# Substitutions in a minibinder against a Microvenator marinus phosphatase domain

The surface this binder covers is built from several helices, their adjoining loops and part of a strand. It belongs to a tyrosine specific protein phosphatases domain-containing protein from Microvenator marinus.

Target sequence: MTMLNHYMIWPGLIAGEYPGSPNESEVHPKLAFLSQLGVTLYVDLTEPGELKPYTEFLNEFPQAKHRRFPIVDQSVPKDFKIVSDILHAINDEMSEGGTAYVHCWGGVGRTGLVAACWLCQLGQPAESALDTVQALYATTPKVRRIPNSPENEEQRDFVRQWAGLLLT

The binder has 78 residues and meets the target with an N-terminal loop and two helices.

Starting binder: MEDEFDEELTEEQREEIAELREEMEEAAREFMEEYAEWEEEHPSDDPEEDREARKKFHRDFRKFQEEFFRELREIASR

The predicted pose of the binder on its target:
Amino acid sequence: MTMLNHYMIWPGLIAGEYPGSPNESEVHPKLAFLSQLGVTLYVDLTEPGELKPYTEFLNEFPQAKHRRFPIVDQSVPKDFKIVSDILHAINDEMSEGGTAYVHCWGGVGRTGLVAACWLCQLGQPAESALDTVQALYATTPKVRRIPNSPENEEQRDFVRQWAGLLLT
Amino acid sequence: MEDEFDEELTEEQREEIAELREEMEEAAREFMEEYAEWEEEHPSDDPEEDREARKKFHRDFRKFQEEFFRELREIASR
Repeated sequence: MTMLNHYMIWPGLIAGEYPGSPNESEVHPKLAFLSQLGVTLYVDLTEPGELKPYTEFLNEFPQAKHRRFPIVDQSVPKDFKIVSDILHAINDEMSEGGTAYVHCWGGVGRTGLVAACWLCQLGQPAESALDTVQALYATTPKVRRIPNSPENEEQRDFVRQWAGLLLT
Repeated sequence: MEDEFDEELTEEQREEIAELREEMEEAAREFMEEYAEWEEEHPSDDPEEDREARKKFHRDFRKFQEEFFRELREIASR
């Protein structure tokens, strides 16, 4: 049973939707589900104030940490250093045996961008990374309502530029 | 389909990069296979023991990734 729309990019790296809720009774079950998947780091791409925080509920999950790297909804990071910082946080967590959960609101646009940028670090060309994200995302029920991850061409172009920077 | 930066590379550089990417793809596949085999043969109810094994998997792979990008940049800078 799927508690949250999510998919695994790599062992130790999961992508998905915002794990909180306006209804507080729904938050703990979602965080418990992610804890059972081994999540030790929440990589939060939402802007402060965009959504009701779930972070107060993380006190019940002492192995979990929260780090915010805001990206404007439907948009791209303001610079590539933000992406570099996100991916370092993810890779550092996995190197310590933990599991990162990267999310935005929907788990589609901003999350798909970060997922594709991470896949470029496996040596994939940008188009292969984008195709892989789309294939992983398509395993989730949300693809029926929102057909593409990332959500728009600006986000896909950002991934292409990121891939080129990895050569420098 | 190629990345935007590929238009600035020579044909020889493109061929070397493609070969290096194939090597990285094989390494990623091997990681996934070895990790899956470890999960099947290992008790999943001991979090600390599992964590130490995961550290080794990821740290070893990260060293390989770092070497891959070092070589990639060397080829691209020629």

Nothing here is assayed; every structure and every effect on binding is a model's prediction. In each round a script makes substitutions in the incumbent, the best binder so far, and they carry forward only if the variant replaces it.

## Round 1

Q: Do tyrosine 35 to phenylalanine, phenylalanine 68 to tyrosine and leucine 72 to valine raise predicted binding?

A: They don't; they lower it sharply. The binder docks differently: position 35 leaves target Pro11, position 68 moves from target Gly123 to Trp10, and position 72 from target Leu167 to Leu136. The contacts don't explain why such conservative substitutions move it.

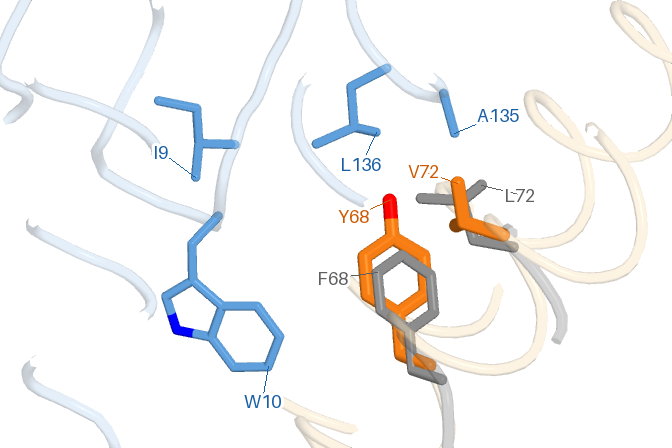
Phenylalanine 68 to tyrosine and leucine 72 to valine near target Trp10 and Leu136, with old side chains gray, new ones orange and target residues blue. Each close-up shows one of several predicted models, with close polar atoms joined by dashes; the text goes by what most predictions agree on, which may be fewer bonds.

## Round 2

Q: What is the net effect of arginine 21 to proline, arginine 51 to lysine and lysine 55 to tyrosine?

A: A large net loss in predicted binding, and the model cannot place the variant reliably. The incumbent's arginines hydrogen-bond to the target backbone at Gly123 and Glu96, and its Lys55 pairs with target Glu96. Proline may also distort the binder's first helix.

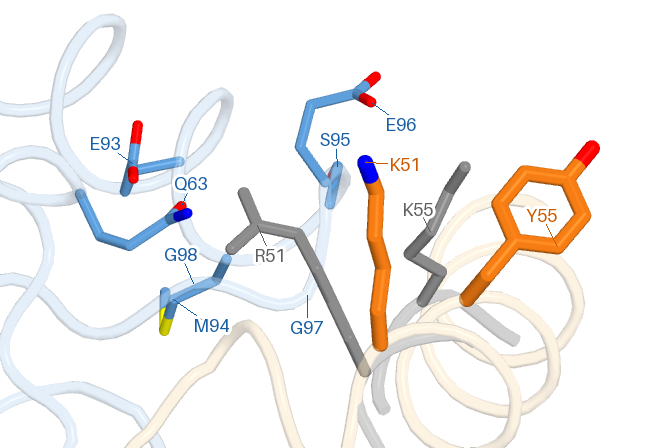
Arginine 51 to lysine and lysine 55 to tyrosine, overlaid on the incumbent's pose near target Glu96 and Gly97.

## Round 3

Q: Is binding gained or reduced with arginine 21 to glutamine, arginine 51 to alanine and arginine 73 to glutamate?

A: Reduced, the model predicts. The pose shifts, and the arginines' hydrogen bonds to the target backbone at Gly123, Glu96, Leu166 and Thr168 disappear. Long hydrogen-bond donors probably reach these carbonyls more easily.

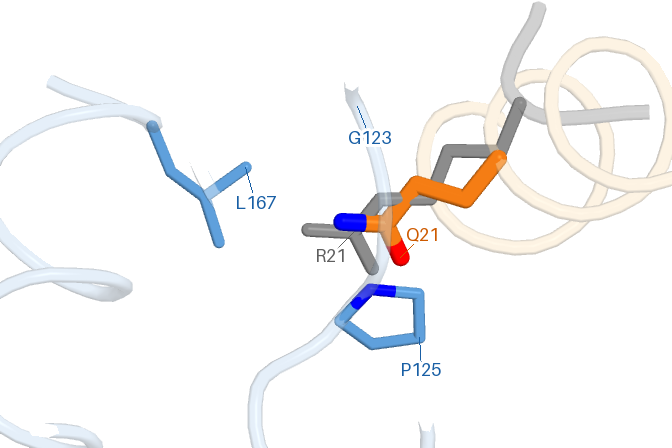
Arginine 21 to glutamine beside target Gly123 and Pro125.

## Round 4

Q: Would lysine 55 to asparagine, histidine 58 to tryptophan and glutamine 65 to leucine be an upgrade?

A: No, a steep predicted downgrade, with no dependable docking. Leucine cannot reproduce binder Gln65's hydrogen bond to the backbone of target Gln121, and tryptophan may crowd target Pro11 and Met94.

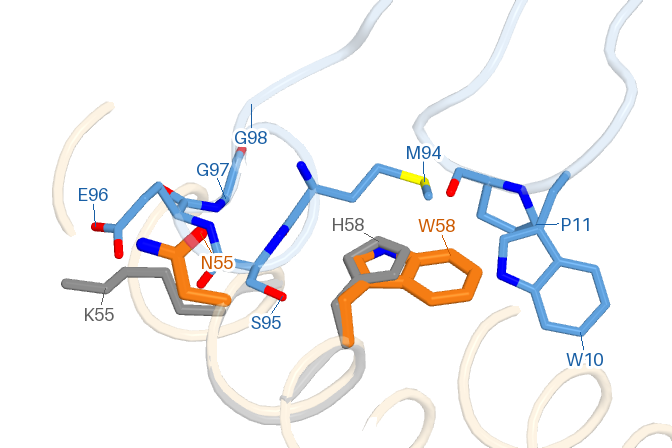
Histidine 58 to tryptophan and lysine 55 to asparagine, overlaid on the incumbent's pose near target Pro11, Met94 and Glu96.

## Round 5

Q: Would alanine 28 to lysine, arginine 54 to aspartate and lysine 55 to arginine leave binding unaffected?

A: No, predicted binding drops greatly, and the binder's placement becomes uncertain. Binder Ala28 rests against target Trp10, where a long, charged lysine probably fits badly. Aspartate also cannot donate arginine's hydrogen bond to the backbone of target Gly97.

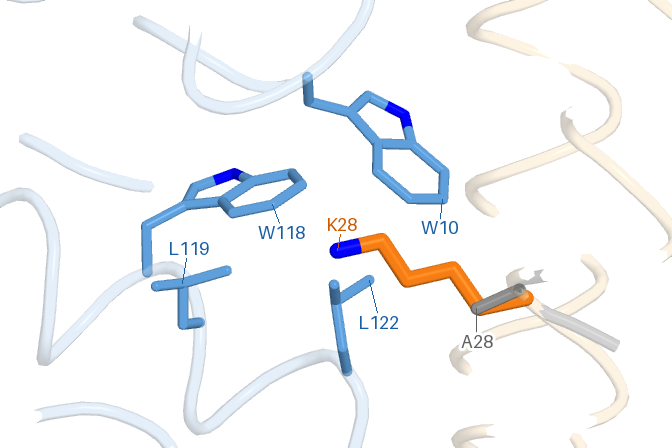
Alanine 28 to lysine, overlaid on the incumbent's pose near target Trp10 and Leu122.

## Round 6

Q: Do histidine 58 to phenylalanine, arginine 59 to lysine and phenylalanine 68 to arginine raise predicted binding?

A: They don't; they lower it. Binder Phe58 still touches target Met94, and binder Lys59 keeps the salt bridge to target Glu96, but hydrogen bonds to the target backbone at Pro11 and Ser95 are lost. Position 68 also leaves target Gly123.

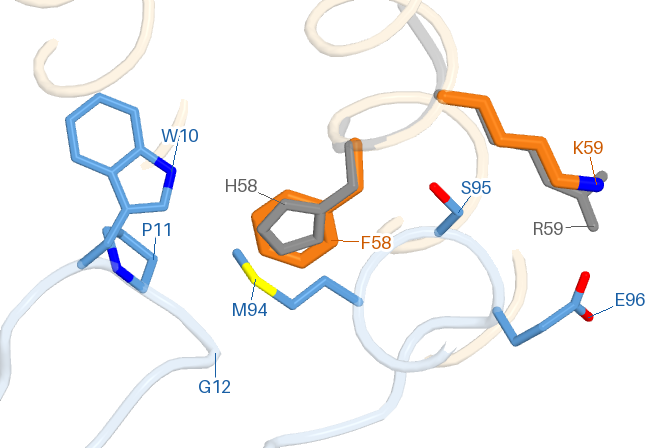
Histidine 58 to phenylalanine and arginine 59 to lysine beside target Pro11, Met94, Ser95 and Glu96.

## Round 7

Q: What is the net effect of methionine 1 to phenylalanine, tyrosine 35 to histidine and arginine 73 to glutamine?

A: A net loss in modelled binding. Binder His35 still meets target Pro11, but the N-terminal loop releases target Ala126, Glu127 and Leu167. Binder Gln73 touches target Thr168 without arginine's backbone hydrogen bonds, so both ends of the binder appear looser.

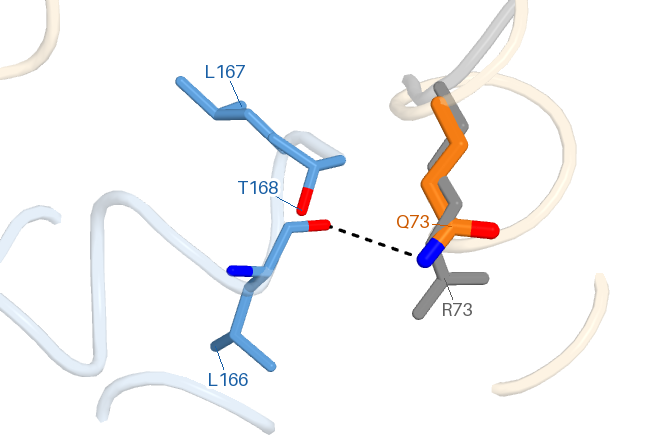
Arginine 73 to glutamine beside target Leu166, Leu167 and Thr168.

## Round 8

Q: Is binding gained or reduced with tyrosine 35 to isoleucine, arginine 62 to isoleucine and phenylalanine 68 to histidine?

A: Greatly reduced, by prediction. Binder Ile62 touches target Asn91 but forfeits arginine's polar links to target Asn91, Asp92 and Ser95, apparently with little in return. Position 68 loses target Gly123, while position 35 stays against target Pro11.

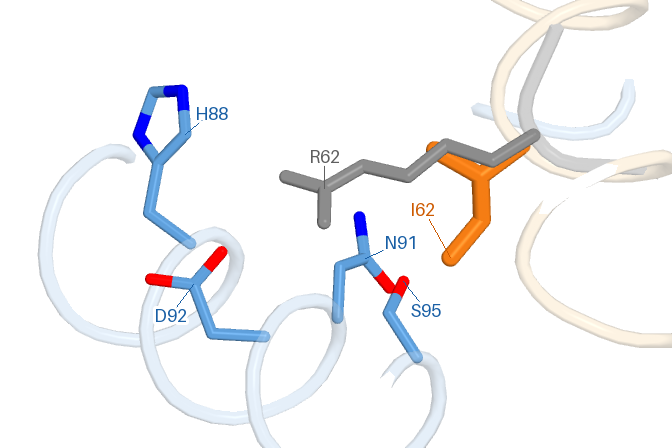
Arginine 62 to isoleucine beside target Asn91, Asp92 and Ser95.

## Round 9

Q: Would methionine 1 to asparagine, glutamate 4 to aspartate and leucine 72 to valine be an upgrade?

A: Yes, a predicted upgrade, and the variant becomes the incumbent. The new side chains make little contact: position 1 leaves target Glu127, and position 72 now only grazes target Leu167. The gain may come from a rearranged loop, in which binder Glu2 lies against target Pro125 and Ala163 and takes over binder Asp3's hydrogen bond to the backbone of target Ala126.

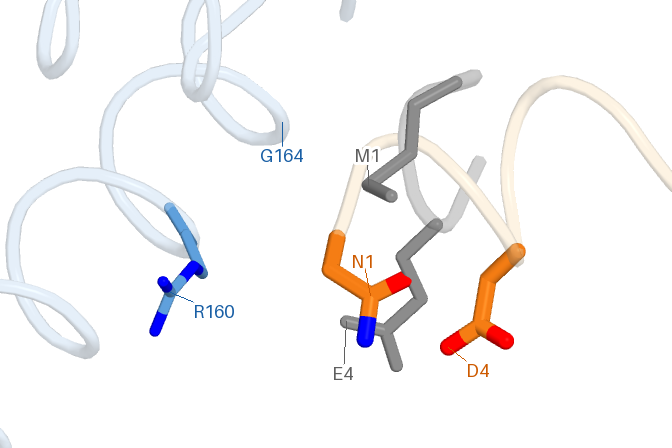
Methionine 1 to asparagine and glutamate 4 to aspartate, shown with target Arg160 and Gly164.

## Round 10

Q: Would glutamate 2 to alanine, histidine 58 to tyrosine and phenylalanine 61 to alanine leave binding unaffected?

A: No, predicted binding falls steeply. Binder Ala2 loses the hydrogen bond to target Ala126, and binder Ala61 reaches target Trp10 but no longer Leu122, probably leaving a gap. Binder Tyr58 hydrogen-bonds to target Asn91 instead of Pro11.

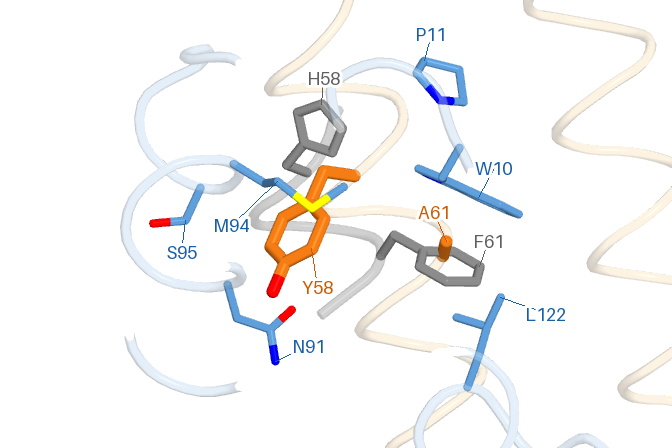
Histidine 58 to tyrosine and phenylalanine 61 to alanine beside target Trp10, Pro11, Asn91 and Leu122.

## Round 11

Q: Do phenylalanine 31 to leucine, arginine 62 to glycine and phenylalanine 68 to leucine raise predicted binding?

A: They don't; they lower it greatly, and no trustworthy complex emerges. The substitutions remove rings that cover target Trp10, Pro11 and Gly123. Glycine offers no side chain to target Asn91 and may destabilize the binder's second helix.

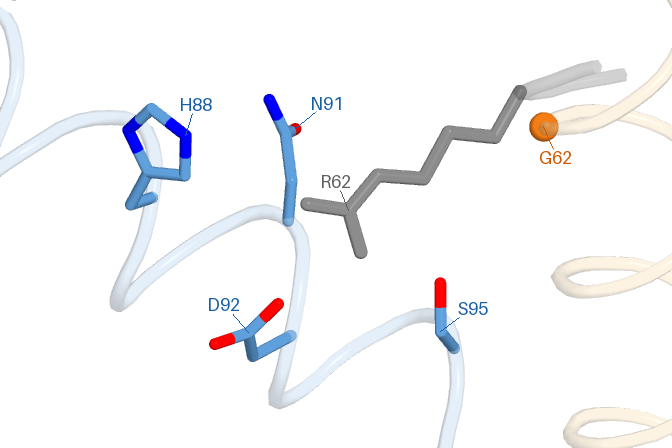
Arginine 62 to glycine, overlaid on the incumbent's pose near target Asn91, Asp92 and Ser95.

## Round 12

Q: What is the net effect of histidine 58 to phenylalanine, phenylalanine 68 to tryptophan and phenylalanine 69 to leucine?

A: A net loss in computed binding. Binder Phe58 again preserves packing but cannot hydrogen-bond to target Pro11. The smaller binder Leu69 retains target Leu166 while losing Gln121 and Leu167, and binder Trp68 remains on target Gly123.

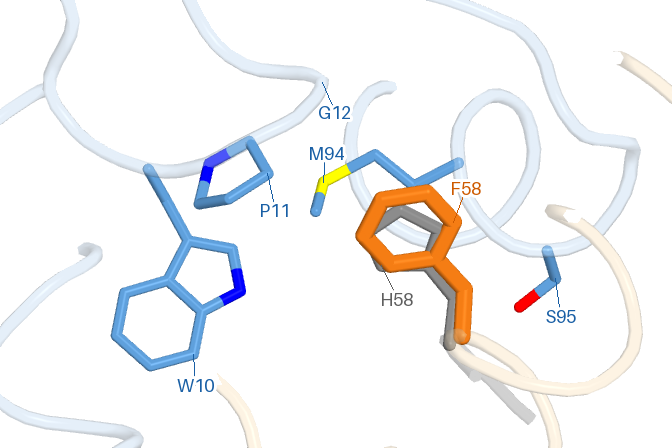
Histidine 58 to phenylalanine beside target Pro11 and Met94.

## Round 13

Q: Is binding gained or reduced with phenylalanine 5 to isoleucine, glutamate 8 to serine and phenylalanine 69 to glutamate?

A: Reduced, in the model. Binder Glu69 loses target Leu166 and Leu167, a greasy patch likely to disfavor its charge. Binder Ile5 only brushes target Leu167, and binder Glu2 lets go of target Ala126. Position 8 has no lasting contact either way.

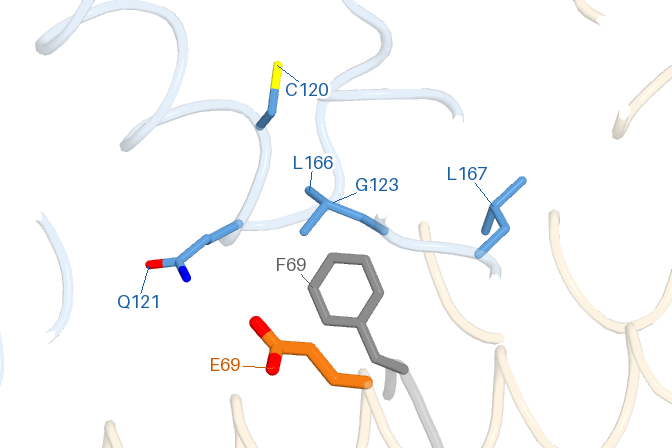
Phenylalanine 69 to glutamate beside target Gln121, Leu166 and Leu167.

## Round 14

Q: Would phenylalanine 5 to tyrosine, arginine 51 to histidine and phenylalanine 69 to tyrosine be an upgrade?

A: No, a predicted downgrade. Binder Tyr69 adds hydrogen bonds to the target backbone at Cys120 and Gln121, as binder His51 does at target Glu96. However, binder Tyr5 leaves target Leu167 and binder Glu2 leaves target Ala126, which may outweigh those additions.

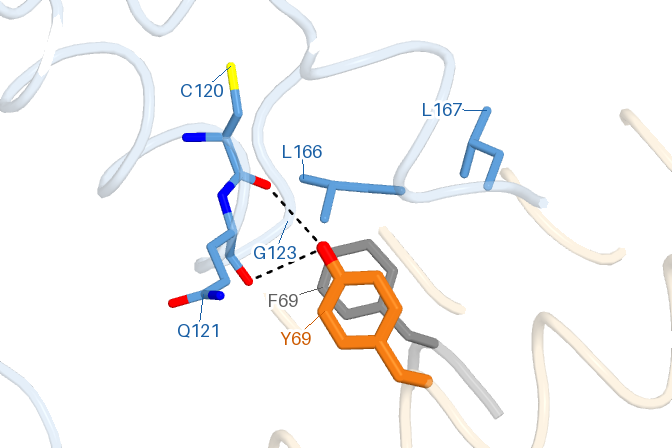
Phenylalanine 69 to tyrosine beside target Cys120, Gln121 and Leu166.

## Round 15

Q: Would lysine 55 to threonine, arginine 62 to threonine and glutamine 65 to tryptophan leave binding unaffected?

A: No, expected binding drops sharply, with no reliable pose to inspect. Threonine suits helices poorly and is probably too short to maintain contact with target Glu96 and Asp92. Tryptophan may be too bulky beside target Gln121.

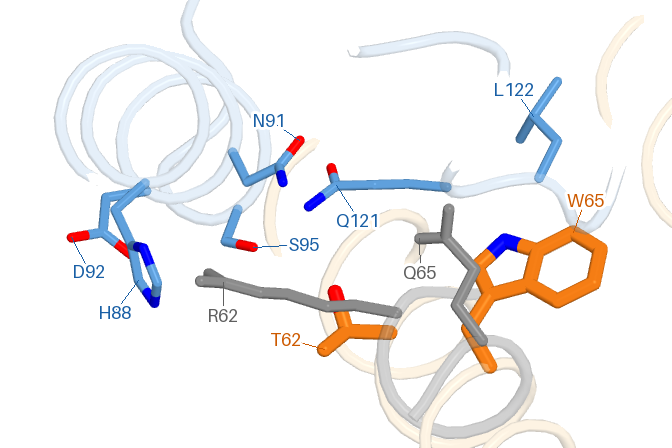
Arginine 62 to threonine and glutamine 65 to tryptophan, overlaid on the incumbent's pose near target Asp92 and Gln121.

## Round 16

Q: Do phenylalanine 31 to leucine, histidine 58 to glutamate and glutamine 65 to tyrosine raise predicted binding?

A: They don't; they lower it greatly, and the docking is uncertain. Glutamate cannot donate histidine's hydrogen bond to target Pro11, tyrosine may overshoot the backbone of target Gln121, and leucine probably covers less of target Trp10.

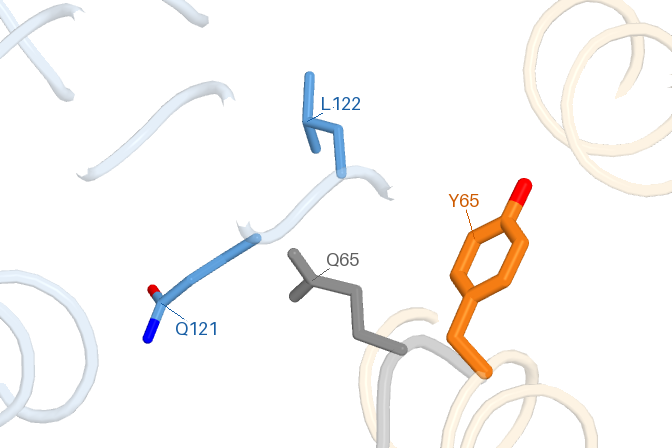
Glutamine 65 to tyrosine, overlaid on the incumbent's pose near target Gln121 and Leu122.

## Round 17

Q: What is the net effect of aspartate 6 to proline, arginine 62 to phenylalanine and phenylalanine 68 to tyrosine?

A: A net gain in predicted binding, so this variant becomes the incumbent. In a shifted pose, binder Phe62 trades arginine's polar links for packing against target Asn91, Met94 and Trp118, reaching hydrophobic surface that isoleucine misses in round 8. Binder Pro6 gains contact with target Leu167, while binder Tyr68 only skims target Gly123. Binder Asp4 replaces Glu2 as the partner of target Ala126. No single substitution can be credited.

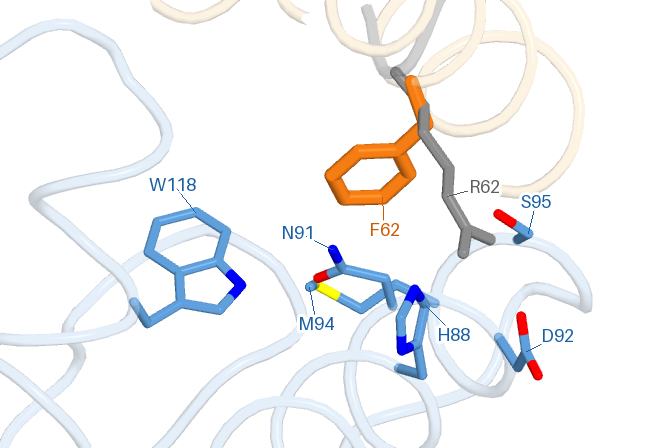
Arginine 62 to phenylalanine beside target Asn91, Met94 and Trp118.

## What the target wants

The best design overall is the round 17 variant, which also carries the round 9 substitutions. It is predicted to bind better than the start, with a confidently modelled interface.

Final binder: NEDDFPEELTEEQREEIAELREEMEEAAREFMEEYAEWEEEHPSDDPEEDREARKKFHRDFFKFQEEYFREVREIASR

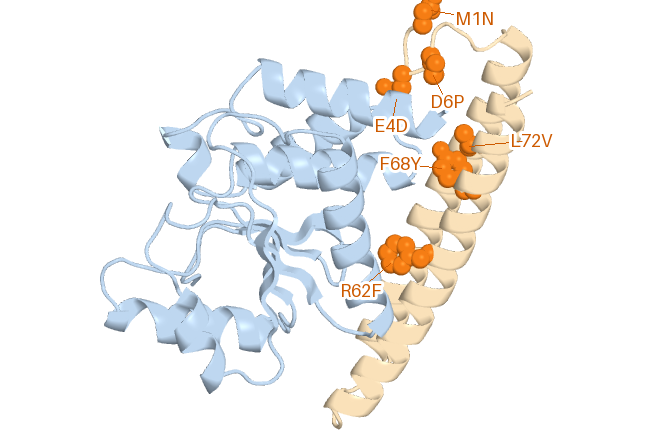
The final complex, with the target pale blue, the binder pale orange and side chains that differ from the start as orange spheres.

Because substitutions come in groups, the preferences at each position are inferences. The predictions favor hydrophobic cover over target Trp10, Pro11 and Leu122, supplied by binder Phe31, Met32, Tyr35 and Phe61 alongside a small Ala28. They also favor nonpolar contact with target Leu166 and Leu167, from binder Phe5, Pro6, Phe69 and Val72. Binder position 62 appears to need reach, through either arginine's polar links or the ring of phenylalanine.

Around this packing, the predictions favor hydrogen bonds to the target's backbone. Binder His58 donates to target Pro11 and binder Gln65 to target Gln121, supported by binder arginines 21, 51, 54 and 59. An acidic residue in the N-terminal loop suits the backbone of target Ala126.

The predictions argue against replacing binder His58 or Gln65, putting charge at binder positions 28 or 69, shrinking the rings over target Trp10, or placing proline or glycine within the binder's helices. Extra hydrogen bonds seem a poor trade if the N-terminal loop loses its hold.